The target was a nucleotidyltransferase domain-containing protein from an Anaerolineales bacterium.

Target sequence: MVAQPILDNIQRYIHALEQHGLSVSQVALFGSYASGQTNEWSDIDLIVISPSFDGSVSIEDVNLLWHTTLEVDNRIEPIACGQKQWQEDMVTPLLNVARREGIVIKPVAEPA

Starting minibinder sequence: MTEEEIDQALDALHMSLMMEAREITHSLAREFGLSARDTSRVREALIKPILSLIEDLDRILKEANRQQ

Predicted structure:
Amino acid sequence: MVAQPILDNIQRYIHALEQHGLSVSQVALFGSYASGQTNEWSDIDLIVISPSFDGSVSIEDVNLLWHTTLEVDNRIEPIACGQKQWQEDMVTPLLNVARREGIVIKPVAEPA
Amino acid sequence: MTEEEIDQALDALHMSLMMEAREITHSLAREFGLSARDTSRVREALIKPILSLIEDLDRILKEANRQQ
């Protein structure tokens, strides 16, 4: 379904975010890599779901998400989403598409 | 103007600029038949200045707001 190298890069991205101090509950992969309609230019569209984004998302939060893509895999296009928003916002079309057609990926704990 | 209002304005600008960067990357990759490596280099070349621009505007606008 999703190629292992893509899953590995997503896990490395989650780990890098956690090393920068962001608690990541899960991510939702959507778009071309979730549908399997990929080409050599395809972006890795991710919704990054975190309780840290409940209430508001600062520009510093958005910058962290994008700076971290440059450390890991710059095909990643992150969108910040609060845990509460992921659970309760049934009107934002992108979230509905991601819930319906996307793939939820939970952080894998790494041994020290 | 509150810091929250500054953040909202910068978020809208950031989103707009990143969407343009995505479209430009795909257009150049298609037009020039770029490899995956060269496409990644184009993507980084577009994203880095956007992040710097947003960081600079964030600093400038919040400093100006505090001086009022």

Every structure and binding outcome described here was predicted by computation, and none was measured.

The first mutant carried S40R in helix 2 of the binder, where serine had hydrogen-bonded to target N74 through both backbone and side chain. With this mutation, the complex was predicted to form less readily than with the starting design, which remained the current lead. Arginine kept only the backbone bond and lay near target R75, while binder H26 lost its hydrogen bond to target D43. The lost bonds, perhaps with charge repulsion, probably accounted for the decline.

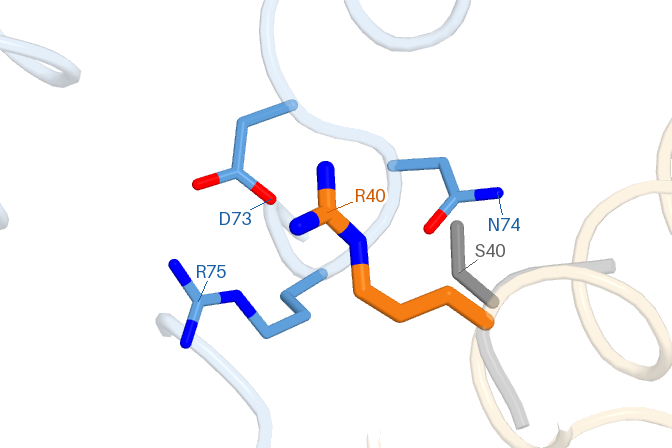
S40R beside target D73, N74 and R75, with the old side chain in gray, the new one in orange and target residues in blue. Only one of the repeated predictions is pictured each time, with dashes for its possible hydrogen bonds; the description keeps to bonds found in a majority of the models.

R22Y replaced a helix 1 arginine that formed salt bridges with target D43, D45 and E77. Following this mutation, the target was predicted to be bound far worse than by the current lead. The mutant could not be placed reliably on the target. A neutral, bulky ring was presumably a poor substitute for a positive charge in this acidic patch.

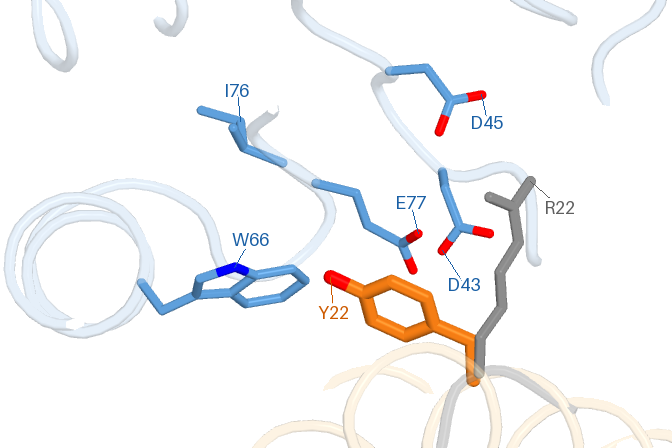
R22Y overlaid on the earlier design's pose, with target D43, D45, W66, I76 and E77.

E44R reversed the charge of a helix 2 residue that only grazed target L70 and N74. In this mutant, interaction with the target was predicted to be disfavoured relative to the current lead. The new arginine formed a salt bridge with target D43, but the binder sat differently, suggesting that the pairing came at the expense of the original arrangement.

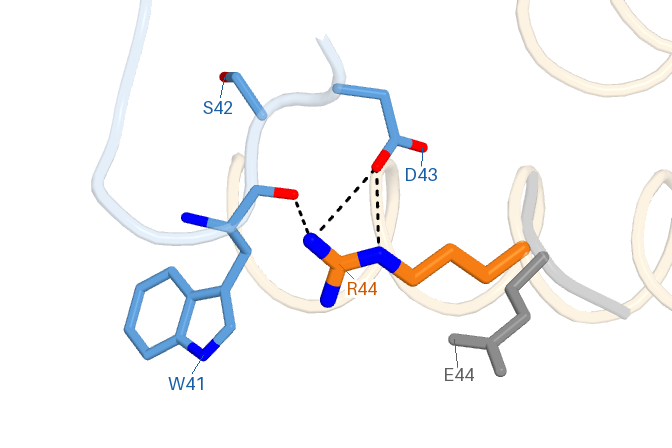
E44R with target W41, S42 and D43, the old binder overlaid on the new pose.

K62I altered a helix 2 lysine in marginal contact with target I59. Modelling indicated essentially unaltered binding, and the mutation was not kept. Isoleucine made no consistent contact with the target, so the position was probably too peripheral for added hydrophobicity to matter.

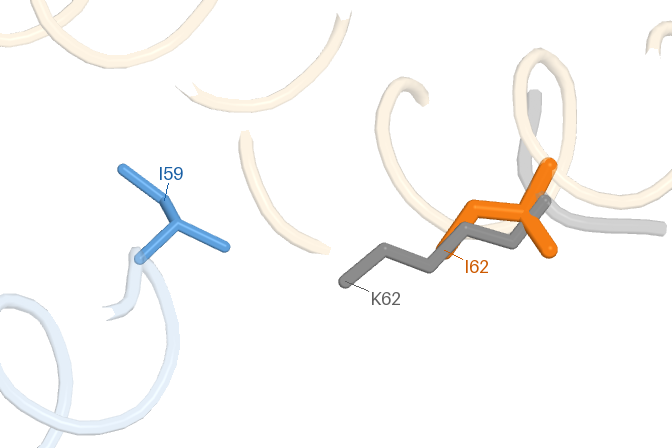
K62I shown with target I59.

H14N placed a smaller polar residue in helix 1, where histidine had packed against target V62 and W66. The mutation produced far tighter predicted binding, and this mutant became the current lead. Asparagine only brushed the same residues, so the contacts did not explain the gain. One possibility was that the histidine ring had fitted poorly against this hydrophobic surface.

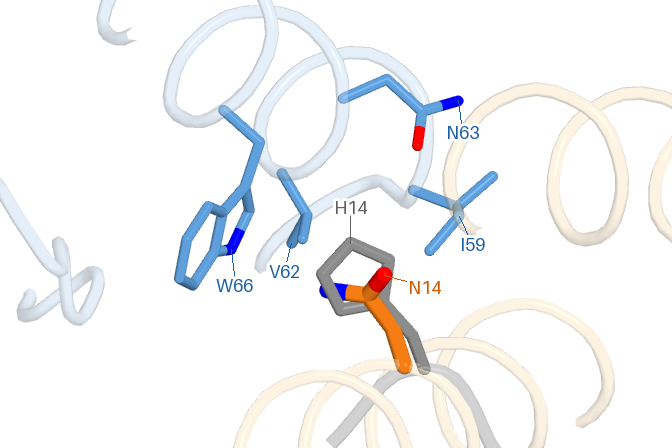
H14N among target I59, V62, N63 and W66.

S40R was then made in the H14N background, again replacing the serine bonded to target N74. Of the two designs, the current lead was the better predicted binder. Arginine again retained only the backbone bond. Binder R43 gained contacts with target N74 and E77, but it and binder R30 lost contacts with target W41. No close approach to target R75 appeared this time, making local rearrangement a likelier common cause than repulsion.

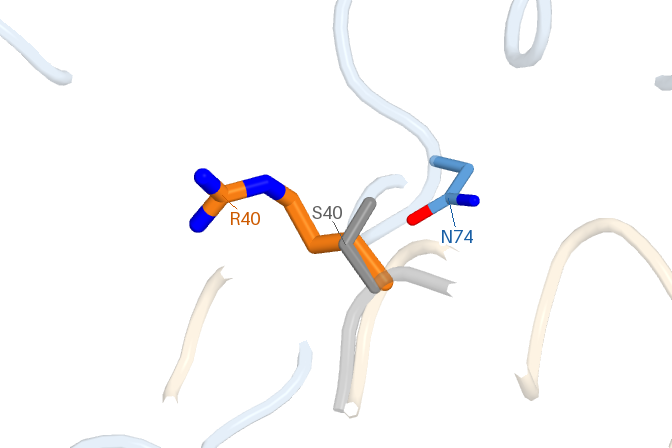
S40R shown with target N74.

A29F enlarged a helix 1 alanine that rested against target W41. With phenylalanine there, the complex was expected to form about as readily as with the current lead, which was retained. The ring reached target E40 as well as W41. Binder S40 and R43 gained packing on that tryptophan, while binder H26 and R43 lost hydrogen bonds to its backbone and binder R30 lost its packing. These changes may have cancelled out.

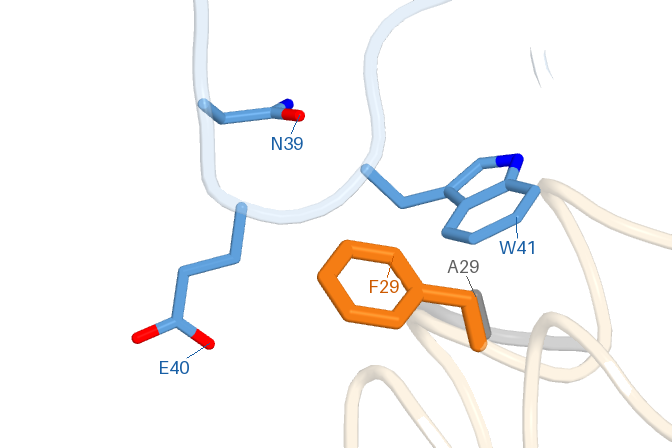
A29F beside target N39, E40 and W41.

R22I removed the arginine paired with target D43, D45 and E77. Following the mutation, the target was predicted to be bound worse than by the current lead. Isoleucine packed against target W66 and E77 but formed no salt bridges, and binder R30 and R43 lost contacts with target W41. As with tyrosine, loss of the positive charge was the likely cause.

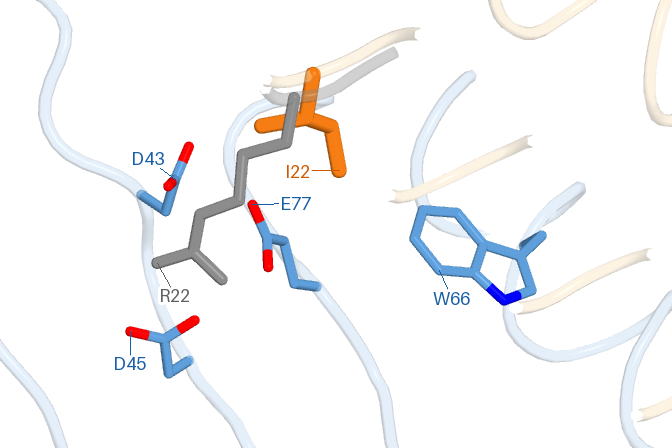
R22I with target D43, D45, W66 and E77.

K48I changed a helix 2 lysine that lay against target L70. In the resulting mutant, the modelled interaction was disfavoured, and lysine was kept. Isoleucine still packed against the same leucine, so the contacts offered no explanation, although a hydrophobic neighbour evidently did not guarantee a benefit from a hydrophobic substitution.

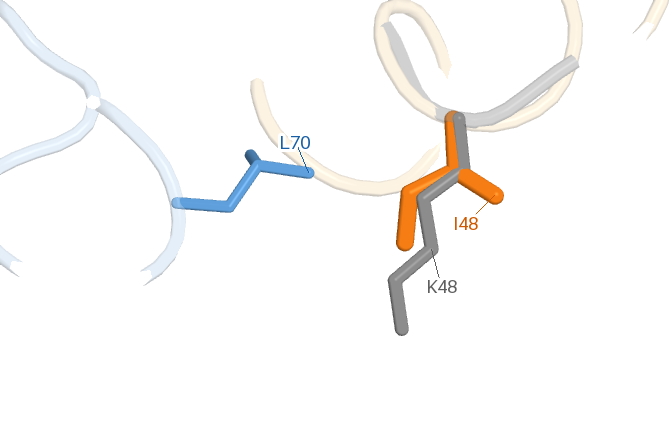
K48I shown with target L70.

L51N introduced a polar amide in helix 2, where leucine had packed against target W66 and H67. The model indicated severely impaired binding compared with the current lead. The binder adopted another pose, with asparagine only skimming target V57, S58 and I59. The original placement probably depended on a nonpolar side chain against those aromatic rings.

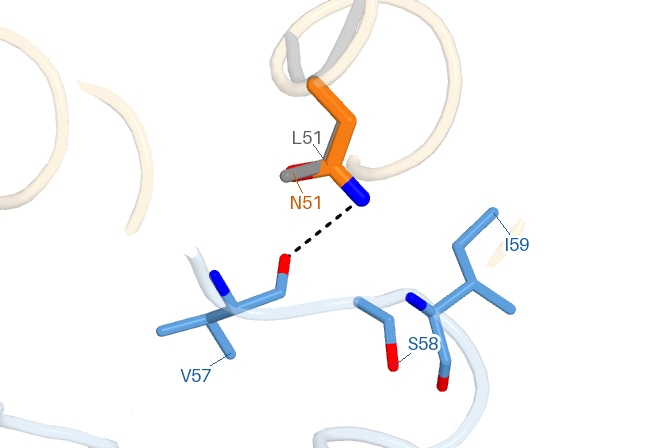
L51N with target V57, S58 and I59, the old binder overlaid on the new pose.

I47K put a charge in place of a helix 2 isoleucine that contacted target W66 and L70. It produced tighter computed binding and joined H14N in the current lead. Lysine still packed against target W66, and added a hydrogen bond to the backbone of target N74 and a salt bridge with target E77. Its hydrocarbon stem apparently preserved packing while its amine reached polar partners. Elsewhere, binder D7, L51 and E55 gained contacts with target I59, L70 and H67, respectively, while binder R22 lost packing on target E77 and binder D58 on target I59.

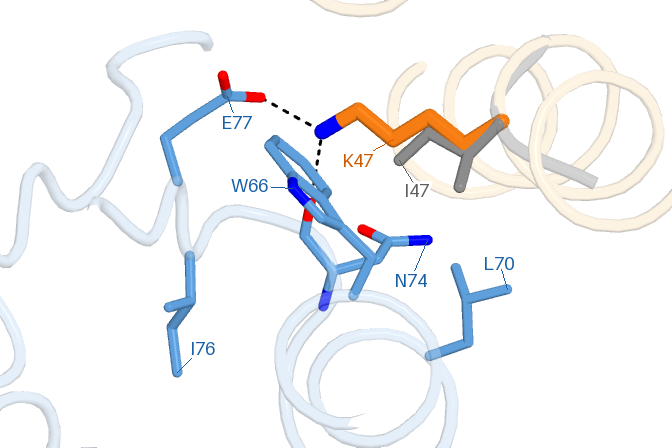
I47K among target W66, L70, N74, I76 and E77.

I54R likewise gave a positive charge to a helix 2 position, where isoleucine had packed against target I59. Between this mutant and the current lead, the lead was by far the better predicted binder. Arginine contacted target I59 and V62 without finding an acidic partner. Binder D7 and L10 lost contacts with target I59, as did binder L51 with target L70, suggesting that the long, charged side chain disrupted a hydrophobic cluster.

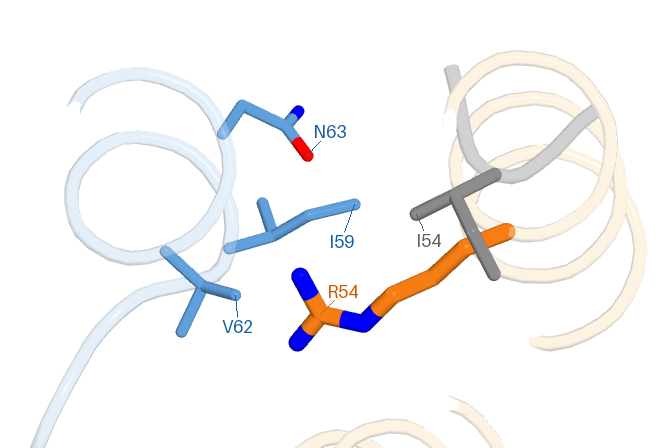
I54R beside target I59, V62 and N63.

S40A removed the binder hydroxyl that hydrogen-bonded to target N74. Without it, the complex was predicted to form about as readily, and the current lead stood. Alanine preserved the backbone bond, and binder K62 gained a salt bridge with target E60. The hydroxyl thus seemed dispensable, implying that arginine's bulk or charge had been the problem in S40R.

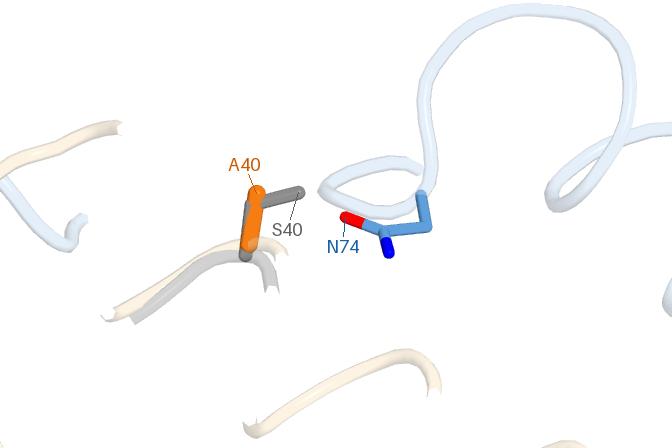
S40A shown with target N74.

D7P replaced a helix 1 aspartate that packed against target S58 and I59 and hydrogen-bonded to the latter's backbone. After this mutation, the target was expected to be bound worse than by the current lead. Proline scarcely reached target I59, although binder H26 and K62 gained contacts with target W41 and E60, respectively. The missing hydrogen bond and proline's tendency to disturb helices were both plausible causes.

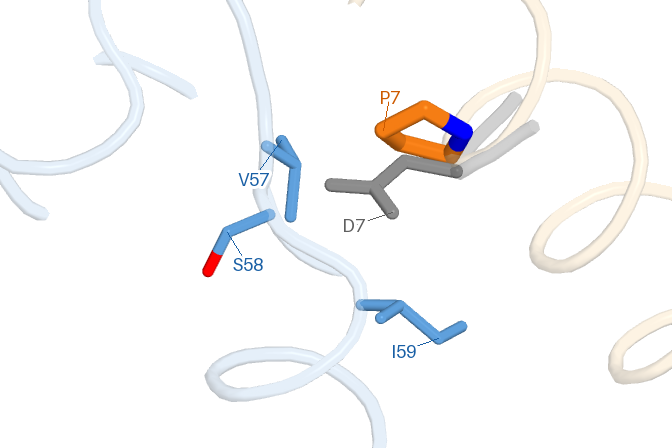
D7P with target V57, S58 and I59.

A36K lengthened a helix 2 residue that lightly touched target E40. In this mutant, the predicted interaction was essentially unaffected, and the mutation was not carried forward. Lysine remained in only glancing contact with the glutamate and formed no salt bridge, which probably explained why the opposite charges brought no benefit.

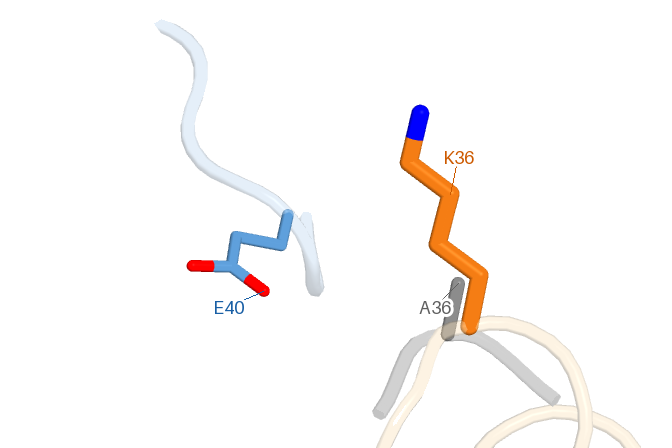
A36K shown with target E40.

K48R exchanged the lysine lying against target L70 for another long, basic residue. Modelling showed binding about equal to that of the current lead, which was kept. Arginine made the same contact. Together with K48I, this suggested a preference for a flexible, positively charged side chain over a branched hydrophobic one.

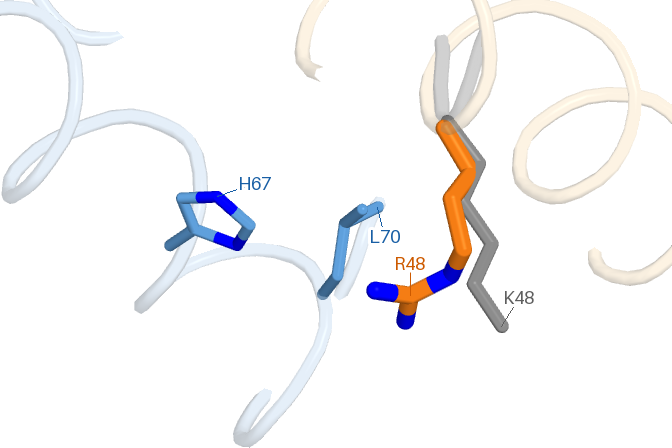
K48R beside target H67 and L70.

L51F substituted an aromatic ring for the leucine that now packed against target W66, H67 and L70. The mutation produced weaker predicted binding than that of the current lead. Phenylalanine contacted only target H67, and binder E55 lost its packing against that histidine. The larger, flat ring was probably the wrong shape for the site.

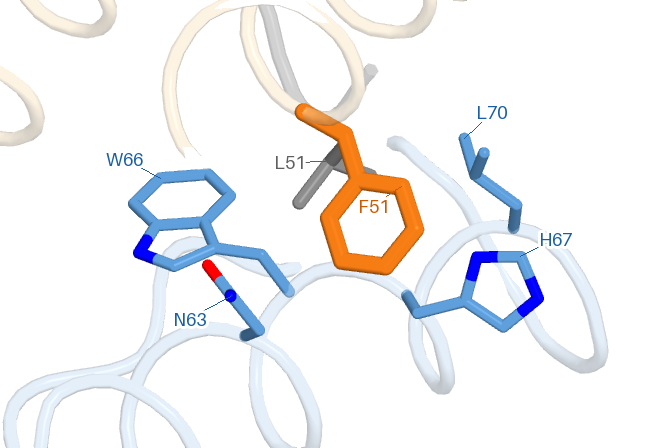
L51F among target N63, W66, H67 and L70.

L51I replaced the same leucine, set against target W66, H67 and L70, with its isomer. Neither the mutant nor the current lead was clearly the better predicted binder, so leucine stayed. Isoleucine preserved those contacts, and binder D58 regained packing on target I59. Alongside L51N and L51F, this pointed to a need for a medium-sized aliphatic side chain.

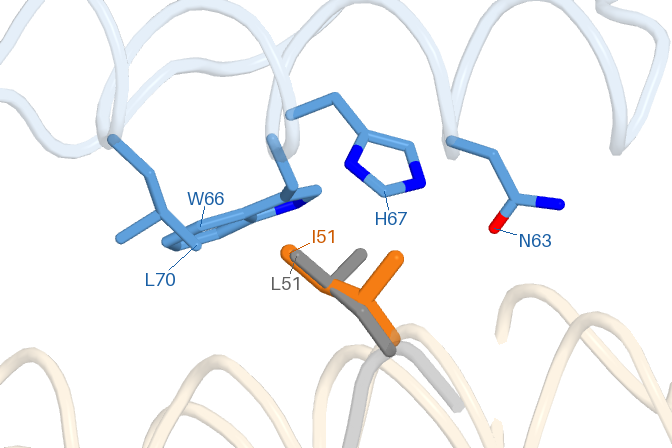
L51I among target N63, W66, H67 and L70.

The best design overall carried H14N and I47K. Its interface was modelled with confidence, and it was predicted to bind far better than the starting design.

Final sequence: MTEEEIDQALDALNMSLMMEAREITHSLAREFGLSARDTSRVREALKKPILSLIEDLDRILKEANRQQ

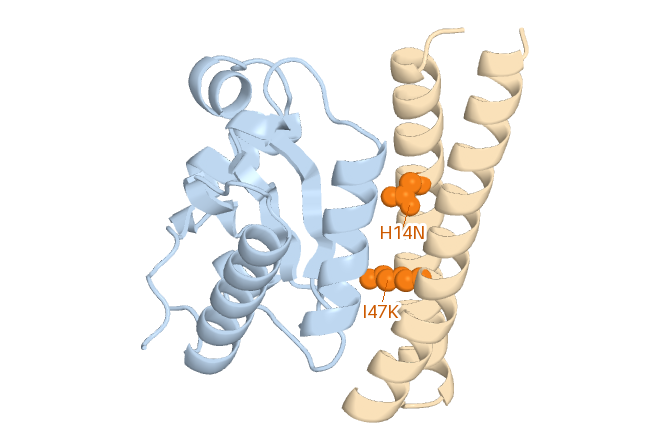
The whole final complex, with the target in pale blue, the binder in pale orange and the side chains changed by H14N and I47K as orange spheres.

Overall, the predictions favoured positive charge directed at the target's acidic patch of D43, D45 and E77, supplied by binder R22, R43 and K47. On the neighbouring target helix they favoured aliphatic packing: leucine or isoleucine at binder position 51 against target W66, H67 and L70, and binder I54 against target I59. Asparagine was strongly preferred to histidine at binder position 14, aspartate to proline at position 7, and lysine or arginine suited position 48. Binder L10, M18 and E55 also contacted that helix, and binder H26, A29, R30, L34 and T39 surrounded target W41, although of these only A29 was varied.

The predictions disfavoured neutral replacements at binder position 22, arginine at positions 40, 44 and 54, isoleucine at 48, and a polar amide or aromatic ring at 51. Mutations at the fringe positions 36 and 62 made little difference. Added positive charge improved predicted binding only where it reached an acidic partner while preserving the pose and the packing against target W66.